# Mutating a nanobody against a streptococcal abortive phage resistance protein

The target is the abortive phage resistance protein from Streptococcus, possibly a single domain of it: MARKKSRGRQNPPQIQIYTEGQTEVLYFNQLKKHFRVKDRKKLTIKHLNKQGLNLFHHANTLYRKHDFDVSPTDIVLVIDNDQTSISDLERLKEGCHQKGYQVIFSNHSFELWILLHFERVSTFMENQALLRRLNQVIGGKYQKTDEHFIEKLVSKVHQAIEYSKEIPAEIIDFSRNPYTNAGKIIPSLFIIDNIL

The starting nanobody, numbered sequentially rather than by an antibody scheme: EVQLVESGGGLVQAGGSLRLSCAASGSTLSDYGLRWYRQAPGKQRELVASIWKVFPDDYVDSVKGRFTISRDNAENTLYLQMNSLKPEDTAVYYCWDPGYSDDDAGYWGQGTQVTVSS

In silico complex, binder last:
């Protein structure tokens, strides 16, 4: 077993966030810009252009490339229910548990987490209803590529964390709607205090 | 389709004030993130101010305390009050309404020139 000799870390510990969509990349980059990463870890966010179980398999390939000095528990997959079957999600959950990866899951989509920046959510919503509600709240059509909106949005991340506490997130439940555990995992990655 | 027409630009001495207007026709201004941008010669267009339904008004650091964004729904008009003007504020100023379209571009005005002499 050609394991490298460990004398303590030569490089800073890293966090790798792998996302299904570009909106999540913009969001986590804005968090990274405005908040310190816990334990001074170096944080990298990548849109892998893969969905569900394929995202997990691609993350395994990246982990095996040996250009990572990263703990499996510092690999975070960001997924939602929009384009992935329940059976594939359960396989992903089991695989991530076996590997030690973390999963941020939002039902029906990451836009639930966005909506939580503005209001509490307790009502079942299919994705179209979720987007319609988000449009009503923000006063216009939500635009995934609007970097300035996302920059303003992260100023409300503390509110999103508070509002998400009404959604039990101890275990991932792919059938629960609304569901997100972003409010549990984000504070474990970033020091959420005041926007600097 | 929304049409946006800026007005109120001109030549002003440093320390002076101007009020820019952006009148919309064809549809009402959206509540979502209306913005003023500016572009100085040879530079990229930069965000100056934004007004939102759900966020506090926002400004680029160089104009904070000097510029105020506002809107008048009865007149369907967005404003930028510019006080204590400096030569570095010289630019073409554009209003932008993201609208309700699925298009990523939104609606731009034609721009109005602001020139601040020293």
């Amino acid at each position: 077993m050609a394991r490298k000799k460990s004398r303590g870390r030569q490089n800073p510990p890293q966090i790798q966030i792998y996302t299904e969509g570009q909106t999540e990349v913009l969001y986590f980059n804005q968090l990274k810009k405005h908040f310190r990463v816990k334990d001074r870890k170096k944080l990298t966010i990548k849109h892998l252009n893969k969905q569900g179980l394929n995202l997990f398999h691609h993350a395994n390939t990246l982990y095996r490339k040996h250009d990572f000095d990263v703990s499996p528990t510092d690999i975070v997959l960001v997924i939602d229910n929009d384009q992935t079957s329940i059976s594939d999600l359960e396989r992903l959950k089991e695989g991530c548990h076996q590997k030690g990866y973390q999963v941020i899951f939002s039902n029906h989509s990451f836009e639930l987490w966005i909506l939580l920046h503005f209001e509490r959510v307790s009502t079942f919503m299919e994705n179209q209803a979720l987007l319609r509600r988000l449009n009503q709240v923000i006063g216009g059509k939500y635009q995934k590529t609007d970097e300035h909106f996302i920059e303003k949005l992260v100023s409300k991340v503390h509110q999103a964390i508070e509002y998400s506490k009404e959604i039990p997130a101890e275990i991932i439940d792919f059938s629960r709607n609304p569901y997100t555990n972003a409010g549990k995992i984000i504070p474990s990655l970033f020091i959420i205090d005041n926007i600097l | 389709e929304v049409q946006l027409v800026e007005s109120g630009g001109g030549l002003v001495q440093a320390g002076g004030s101007l009020r820019l207007s952006c009148a919309a026709s064809g549809s009402t201004l959206s509540d979502y993130g209306l913005r003023w941008y500016r572009q100085a010669p040879g530079k990229q267009r930069e965000l100056v101010a934004s007004i939102w339904k759900v966020f506090p008004d926002d400004y680029v650091d160089s104009v904070k305390g000097r510029f105020t964004i506002s809107r008048d729904n009865a007149e369907n008009t967005l404003y930028l009050q510019m006080n204590s003007l400096k030569p570095e504020d010289t630019a073409v100023y554009y209003c932008w309404d993201p609208g309700y379209s699925d298009d990523d571009a939104g609606y731009w005005g034609q721009g109005t020139q602001v020139t601040v002499s020293s």

Every structure and every effect on binding described here is a computed prediction, not a measurement.

## 1. F55Y/P98D

What does F55Y/P98D do to the starting design? It is predicted to destabilize the complex severely, leaving no reliable pose. The binder's Phe55, in CDR2, lies against the target's Phe118, Phe149, Lys152, Leu153 and Lys156, while Pro98 in CDR3 only grazes target Gln143. A tyrosine hydroxyl may be hard to accommodate in that largely hydrophobic patch, but the new charge at 98 could also be responsible. The starting design remains the incumbent.

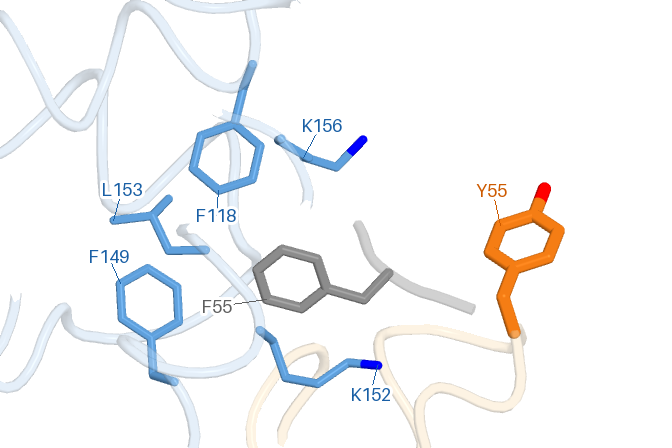
F55Y, with the variant overlaid on the earlier pose near target Phe118, Phe149 and Lys152; old side chains are gray, new ones orange and target residues blue. Only one of the repeated predictions is pictured each time, with dashes for its possible hydrogen bonds; the text counts only contacts that most of the models share.

## 2. W52D

How does W52D, in CDR2, compare? Predicted affinity is essentially unchanged, and the incumbent stays. Trp52 packs against target His148, Phe149 and Lys152, whereas Asp52 forms a salt bridge with Lys152. The binder's Ser50 gains a hydrogen bond to that lysine, but Asp58 loses its salt bridge to it and Asp31 leaves target Gly139. The gains and losses apparently balance.

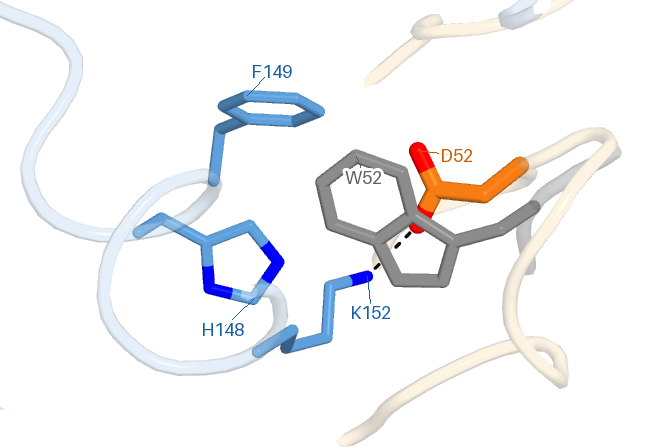
W52D beside target His148, Phe149 and Lys152.

## 3. S50R/K53R

What happens with S50R/K53R, both in CDR2? The design is predicted to bind far worse, cannot be placed with confidence, and is dropped. The binder's Ser50 normally hydrogen bonds to target His148, and Lys53 lies along target Val137 and Ile138 while bonding to the backbone of Gln136. Arginine keeps the charge at 53 but changes its shape, and at 50 it adds both charge and bulk. Either might disturb the fit.

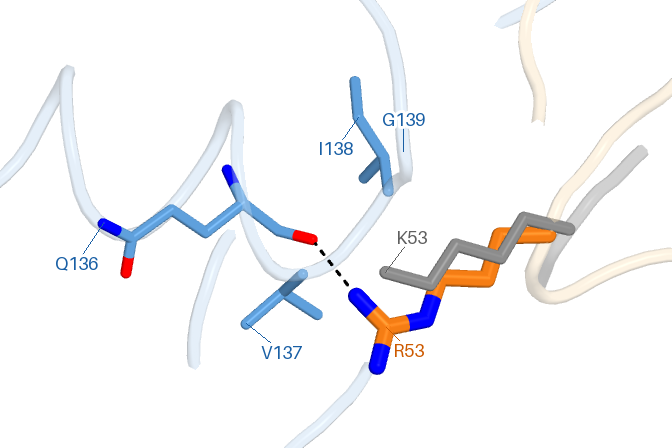
K53R with target residues Gln136 through Gly139.

## 4. D58E/Y100L/D102F

Where does D58E/Y100L/D102F leave us? Predicted affinity is lower, so the incumbent holds. In CDR2, Glu58 still touches target Lys152 but lacks the salt bridge that Asp58 makes. It comes near the like-charged target Glu151 and hydrogen bonds to His148, which loses its bond with binder Ser50. In CDR3, Leu100 remains peripheral and Phe102 packs against target Lys141. The longer acid may be poorly placed, though its effect is not isolated.

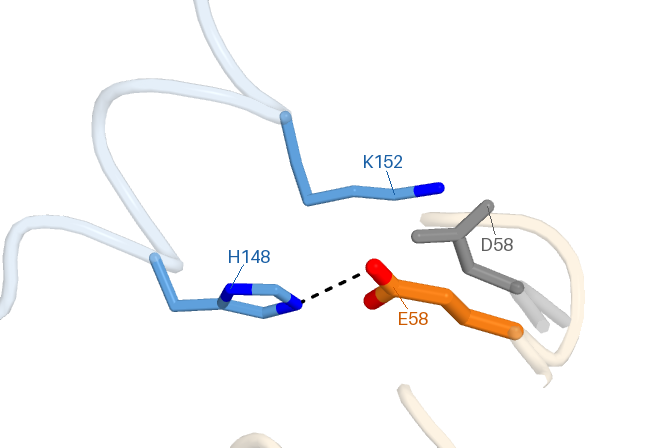
D58E near target His148 and Lys152.

## 5. Y32S/S50W/K53M

What about Y32S/S50W/K53M? It is computed to be highly unfavorable, gives no dependable pose, and is set aside. Tyr32, in the binder's CDR1, packs against target Ile138, Gly140 and Phe149 and hydrogen bonds to Asp146, a span serine cannot cover. Methionine at 53 lacks lysine's hydrogen-bonding amine, and tryptophan at 50 puts a large ring where a small hydroxyl meets target His148. Any of these could explain the loss.

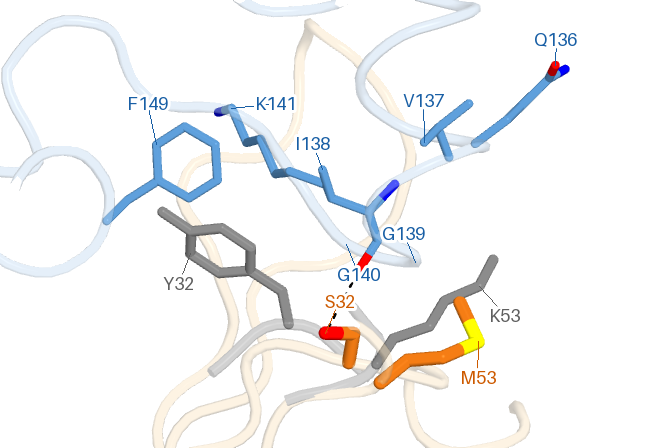
Y32S and K53M with target Gln136 through Lys141 and Phe149.

## 6. S50A/W52E/D104Y

How does S50A/W52E/D104Y fare? It is predicted to destabilize the complex greatly, with no convincing arrangement, and is not kept. Ala50 lacks the hydroxyl that bonds to target His148, Glu52 gives up the tryptophan's packing, and Tyr104 enlarges a CDR3 residue that only skims target Gln143. Aspartate is tolerated at 52 in step 2, so losing the ring is not a sufficient explanation. The longer acid or the accompanying mutations may matter.

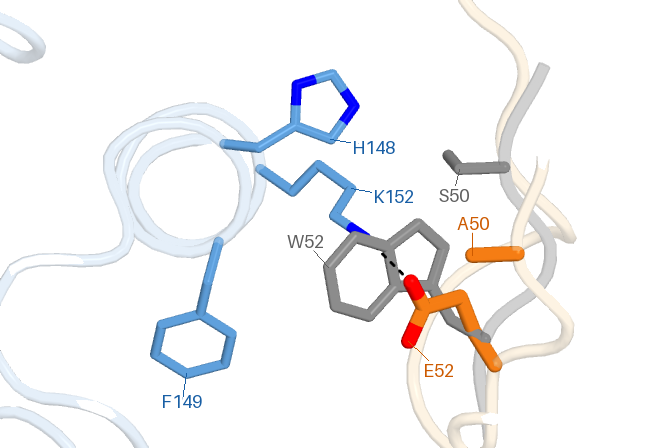
W52E and S50A near target His148, Phe149 and Lys152.

## 7. D31S/Y100N

What is the effect of D31S/Y100N? The design is predicted to bind better and becomes the incumbent. In CDR1, Ser31 keeps the packing and backbone-to-backbone hydrogen bond with target Gly139, and adds a side-chain bond to that glycine's backbone. Tyr100 only brushes the target's Gly139 to Lys141 loop, and Asn100 makes just glancing contact with Lys141. The added bond might help, but so might removing an underused aromatic ring.

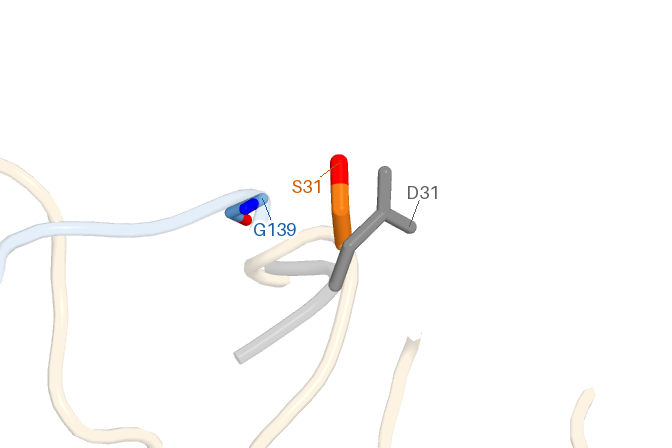
D31S beside target Gly139.

## 8. S31D/P98A/D104S

What follows from S31D/P98A/D104S, which restores aspartate at 31? This is computed to be favorable, and it is carried forward with Asn100 as the new incumbent. Asp31 gives up serine's extra bond to target Gly139, so that bond is evidently dispensable. In CDR3, a backbone hydrogen bond to target Gln143 disappears at 98 and appears at 104, while Asp102 loses the salt bridge it has in step 7 with target Lys141. Replacing a rigid proline and removing a charge may let the loop settle better, but the contacts show no obvious net gain.

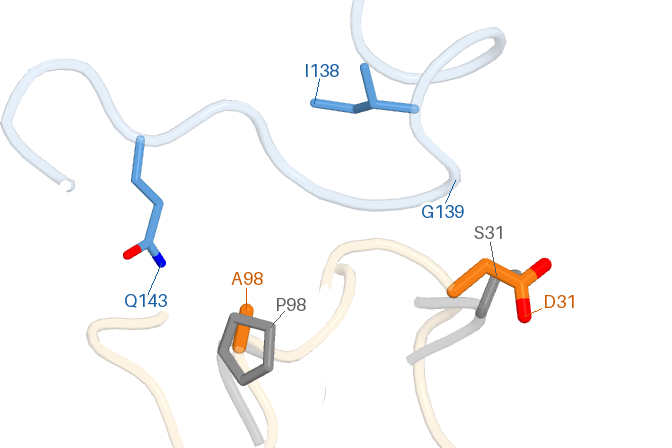
S31D and P98A with target Ile138, Gly139 and Gln143.

## 9. D31G

What does D31G do alone? It is predicted to stabilize the complex and joins the incumbent. Gly31 no longer packs against target Gly139 but keeps the backbone-to-backbone bond, while binder Tyr32 loses its own. CDR3 also adjusts: Ala98 packs against target Gln143, Ser101 bonds to that glutamine through its backbone, and Asp102 trades a backbone bond to target Lys141 for a salt bridge. Position 31 seems to contribute mainly its backbone, and glycine's flexibility may help the neighboring loops seat.

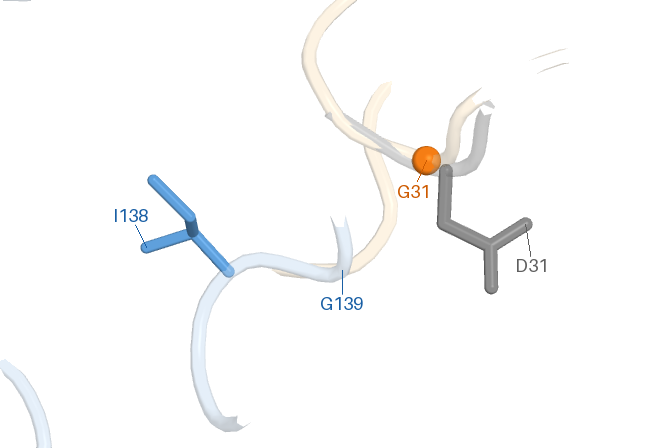
D31G next to target Ile138 and Gly139.

## 10. Y32F/R35P

How does CDR1 respond to Y32F/R35P? Predicted affinity is much lower, no trustworthy pose emerges, and the pair is discarded. Both original residues engage target Asp146, Tyr32 through its hydroxyl and Arg35 through a salt bridge. Arg35 also leans on target His148. The mutations remove both polar groups, and proline may additionally distort the strand at the base of the loop.

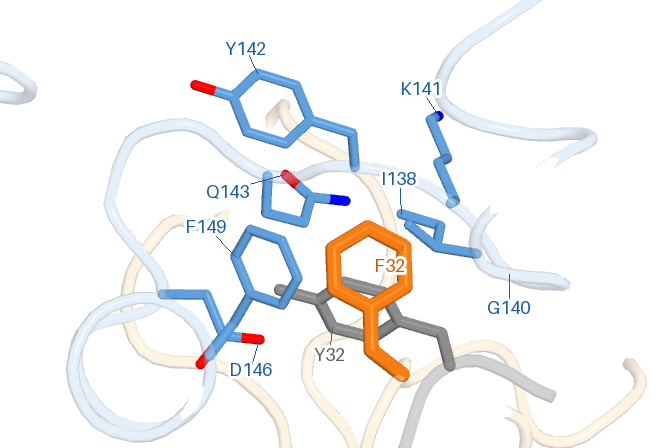
Y32F among target Ile138, Gly140, Gln143, Asp146 and Phe149.

## 11. V54S/D103G

What comes of V54S/D103G? It is computed to be strongly unfavorable, leaving the incumbent in place. Val54 in CDR2 nestles against target Phe118, Val137 and Ile138. Ser54 retains only the packing on Phe118, and it bonds to the Val137 backbone while binder Lys53 stops doing so. In CDR3, Gly103 loses the backbone bond that Asp103 makes with target Gln143. A hydroxyl is probably a poor substitute for hydrophobic packing here, although the loosened CDR3 may contribute.

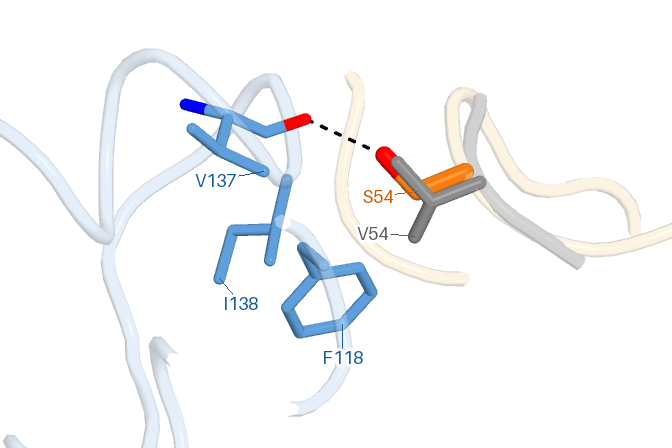
V54S against target Phe118, Val137 and Ile138.

## 12. N100P

Does N100P make a difference? The design is predicted to bind about as well as before, and Asn100 is retained. Asparagine and proline both merely graze target Lys141, and binder Asp102 gains some packing against that lysine. Tolerance of so different a residue suggests that position 100 supplies little direct contact.

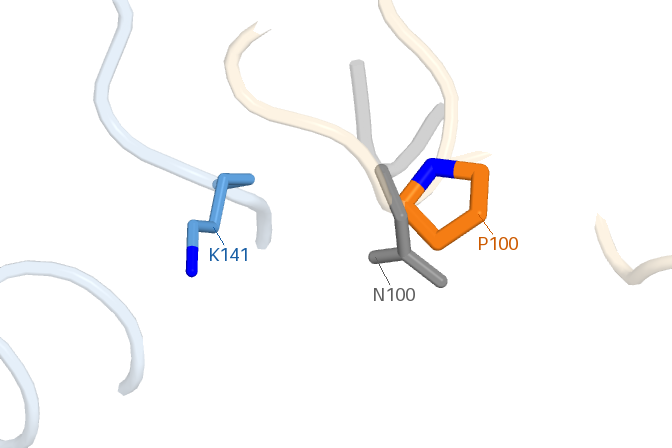
N100P near target Lys141.

## 13. Y32F/W52Y/N100R

How does Y32F/W52Y/N100R compare? It is predicted to bind much worse and is not adopted. Phe32 still packs against target Ile138, Gly140 and Phe149 and picks up contacts with Gly139 and Lys141, but it leaves Asp146 and Gln143. Tyr52 touches only target His148, with neither tryptophan's reach to Phe149 and Lys152 nor aspartate's compensating salt bridge. Arg100 stays at the margin, near the like-charged Lys141. Elsewhere, binder Lys53 releases the Val137 backbone, and Ala98 and Ser101 release Gln143. The losses are too widespread to assign to one mutation.

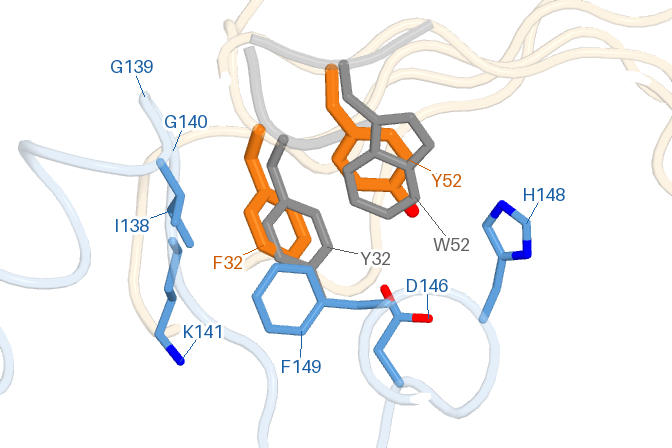
Y32F and W52Y with target Ile138 through Lys141, Asp146, His148 and Phe149.

## 14. R35S/D58Y/G99S

What happens under R35S/D58Y/G99S? The complex is predicted to be greatly destabilized, its pose is uncertain, and the incumbent stands. Serine at 35 cannot form arginine's salt bridge with target Asp146, nor can tyrosine at 58 form aspartate's with target Lys152. Gly99 in CDR3 hardly touches target Lys141, though a side chain there could alter the loop. The missing charge pairs are a plausible cause.

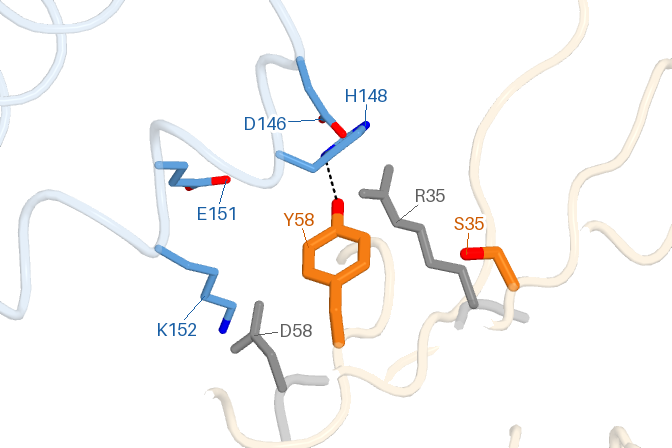
D58Y and R35S near target Asp146, His148, Glu151 and Lys152.

## 15. R35I/G99L

And what of R35I/G99L? Predicted affinity is far lower, again without a credible pose, so neither mutation is kept. Isoleucine offers hydrophobic bulk but no charge to pair with target Asp146. Leu99 may also crowd the target loop around Lys141 or restrict CDR3, so position 35 cannot be blamed alone.

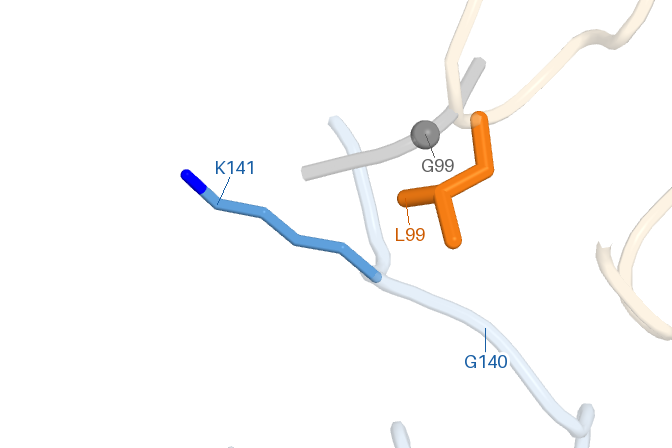
G99L beside target Gly140 and Lys141.

## 16. R35Y

What does R35Y do by itself? It is computed to be very unfavorable, and Arg35 stays. Tyr35 still packs against target His148 and even hydrogen bonds to Asp146, but the salt bridge is gone. Binder Ala98 and Ser104 also lose contacts with target Gln143. This isolated mutation suggests that a neutral hydrogen bond cannot replace the charge pair, which agrees with steps 10, 14 and 15.

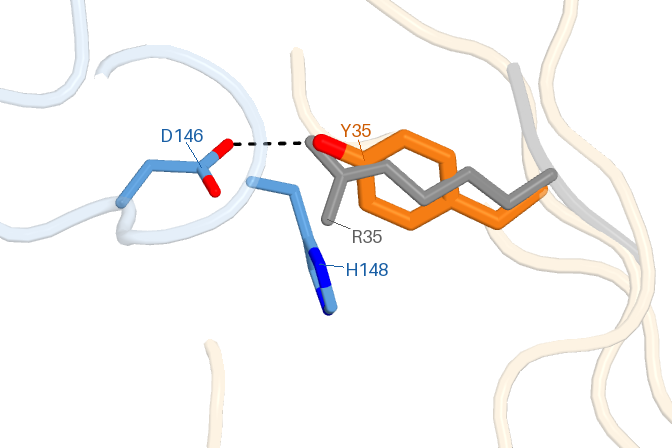
R35Y with target Asp146 and His148.

## 17. G31I

How does G31I turn out? It is predicted to destabilize the complex markedly and is rejected. Ile31 makes no lasting target contact, so the backbone bond to Gly139 is lost. Binder Tyr32 slips off target Ile138, Gly140 and Gln143. Tyr32 and Lys53 now touch Gly139, and binder Gly99 gains a backbone bond to target Lys141, but these do not compensate. A bulky, beta-branched residue probably hinders a backbone approach that glycine, serine and aspartate all allow.

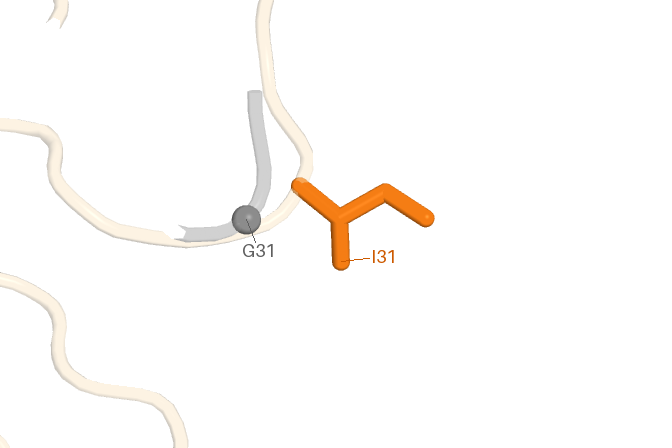
G31I, with the old binder overlaid on the new pose and no target residue close enough to be drawn.

## What this target wants from a binder

The best design is that of step 9, which carries D31G/P98A/Y100N/D104S. It is predicted to bind far better than the starting nanobody, with a confidently modelled interface.

Its sequence is: EVQLVESGGGLVQAGGSLRLSCAASGSTLSGYGLRWYRQAPGKQRELVASIWKVFPDDYVDSVKGRFTISRDNAENTLYLQMNSLKPEDTAVYYCWDAGNSDDSAGYWGQGTQVTVSS

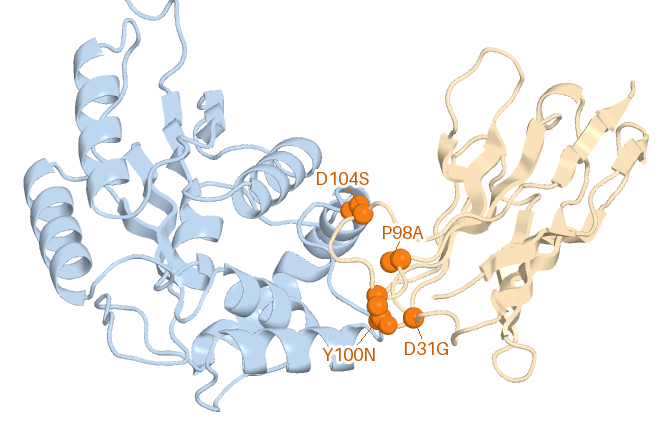
The whole final complex, with the target pale blue, the binder pale orange and side chains that differ from the start as orange spheres.

In CDR1, the predictions favor glycine at 31, bonded to the backbone of target Gly139, and arginine at 35, paired with target Asp146. These have the clearest support from single mutations. Tyr32 adds a ring against target Ile138 and Phe149 and a hydroxyl for Asp146.

In CDR2, they favor keeping hydrophobic Val54 and Phe55 on the target patch formed by Phe118, Val137, Ile138, Phe149 and Leu153. Around it, binder Lys53 bonds to the target backbone, small polar Ser50 bonds to His148, and the short acid Asp58 pairs with Lys152. These residues are changed only in combinations, so their individual importance is less certain. Position 52 accepts either tryptophan for packing or aspartate for a salt bridge.

In CDR3, the favored loop gathers around target Gln143, with Ala98 packing against it and the backbones of Ser101, Asp103 and Ser104 bonding to it. Ser104 also reaches target Thr145 and Asp146, Asp102 pairs with target Lys141, and position 100 takes asparagine or proline about equally.

The predictions argue most directly against branched bulk at 31 and loss of the positive charge at 35. More tentatively, they disfavor removing the hydroxyl at 32, adding polar groups at 54 or 55, enlarging 50 or 99, and lengthening or neutralizing the acid at 58.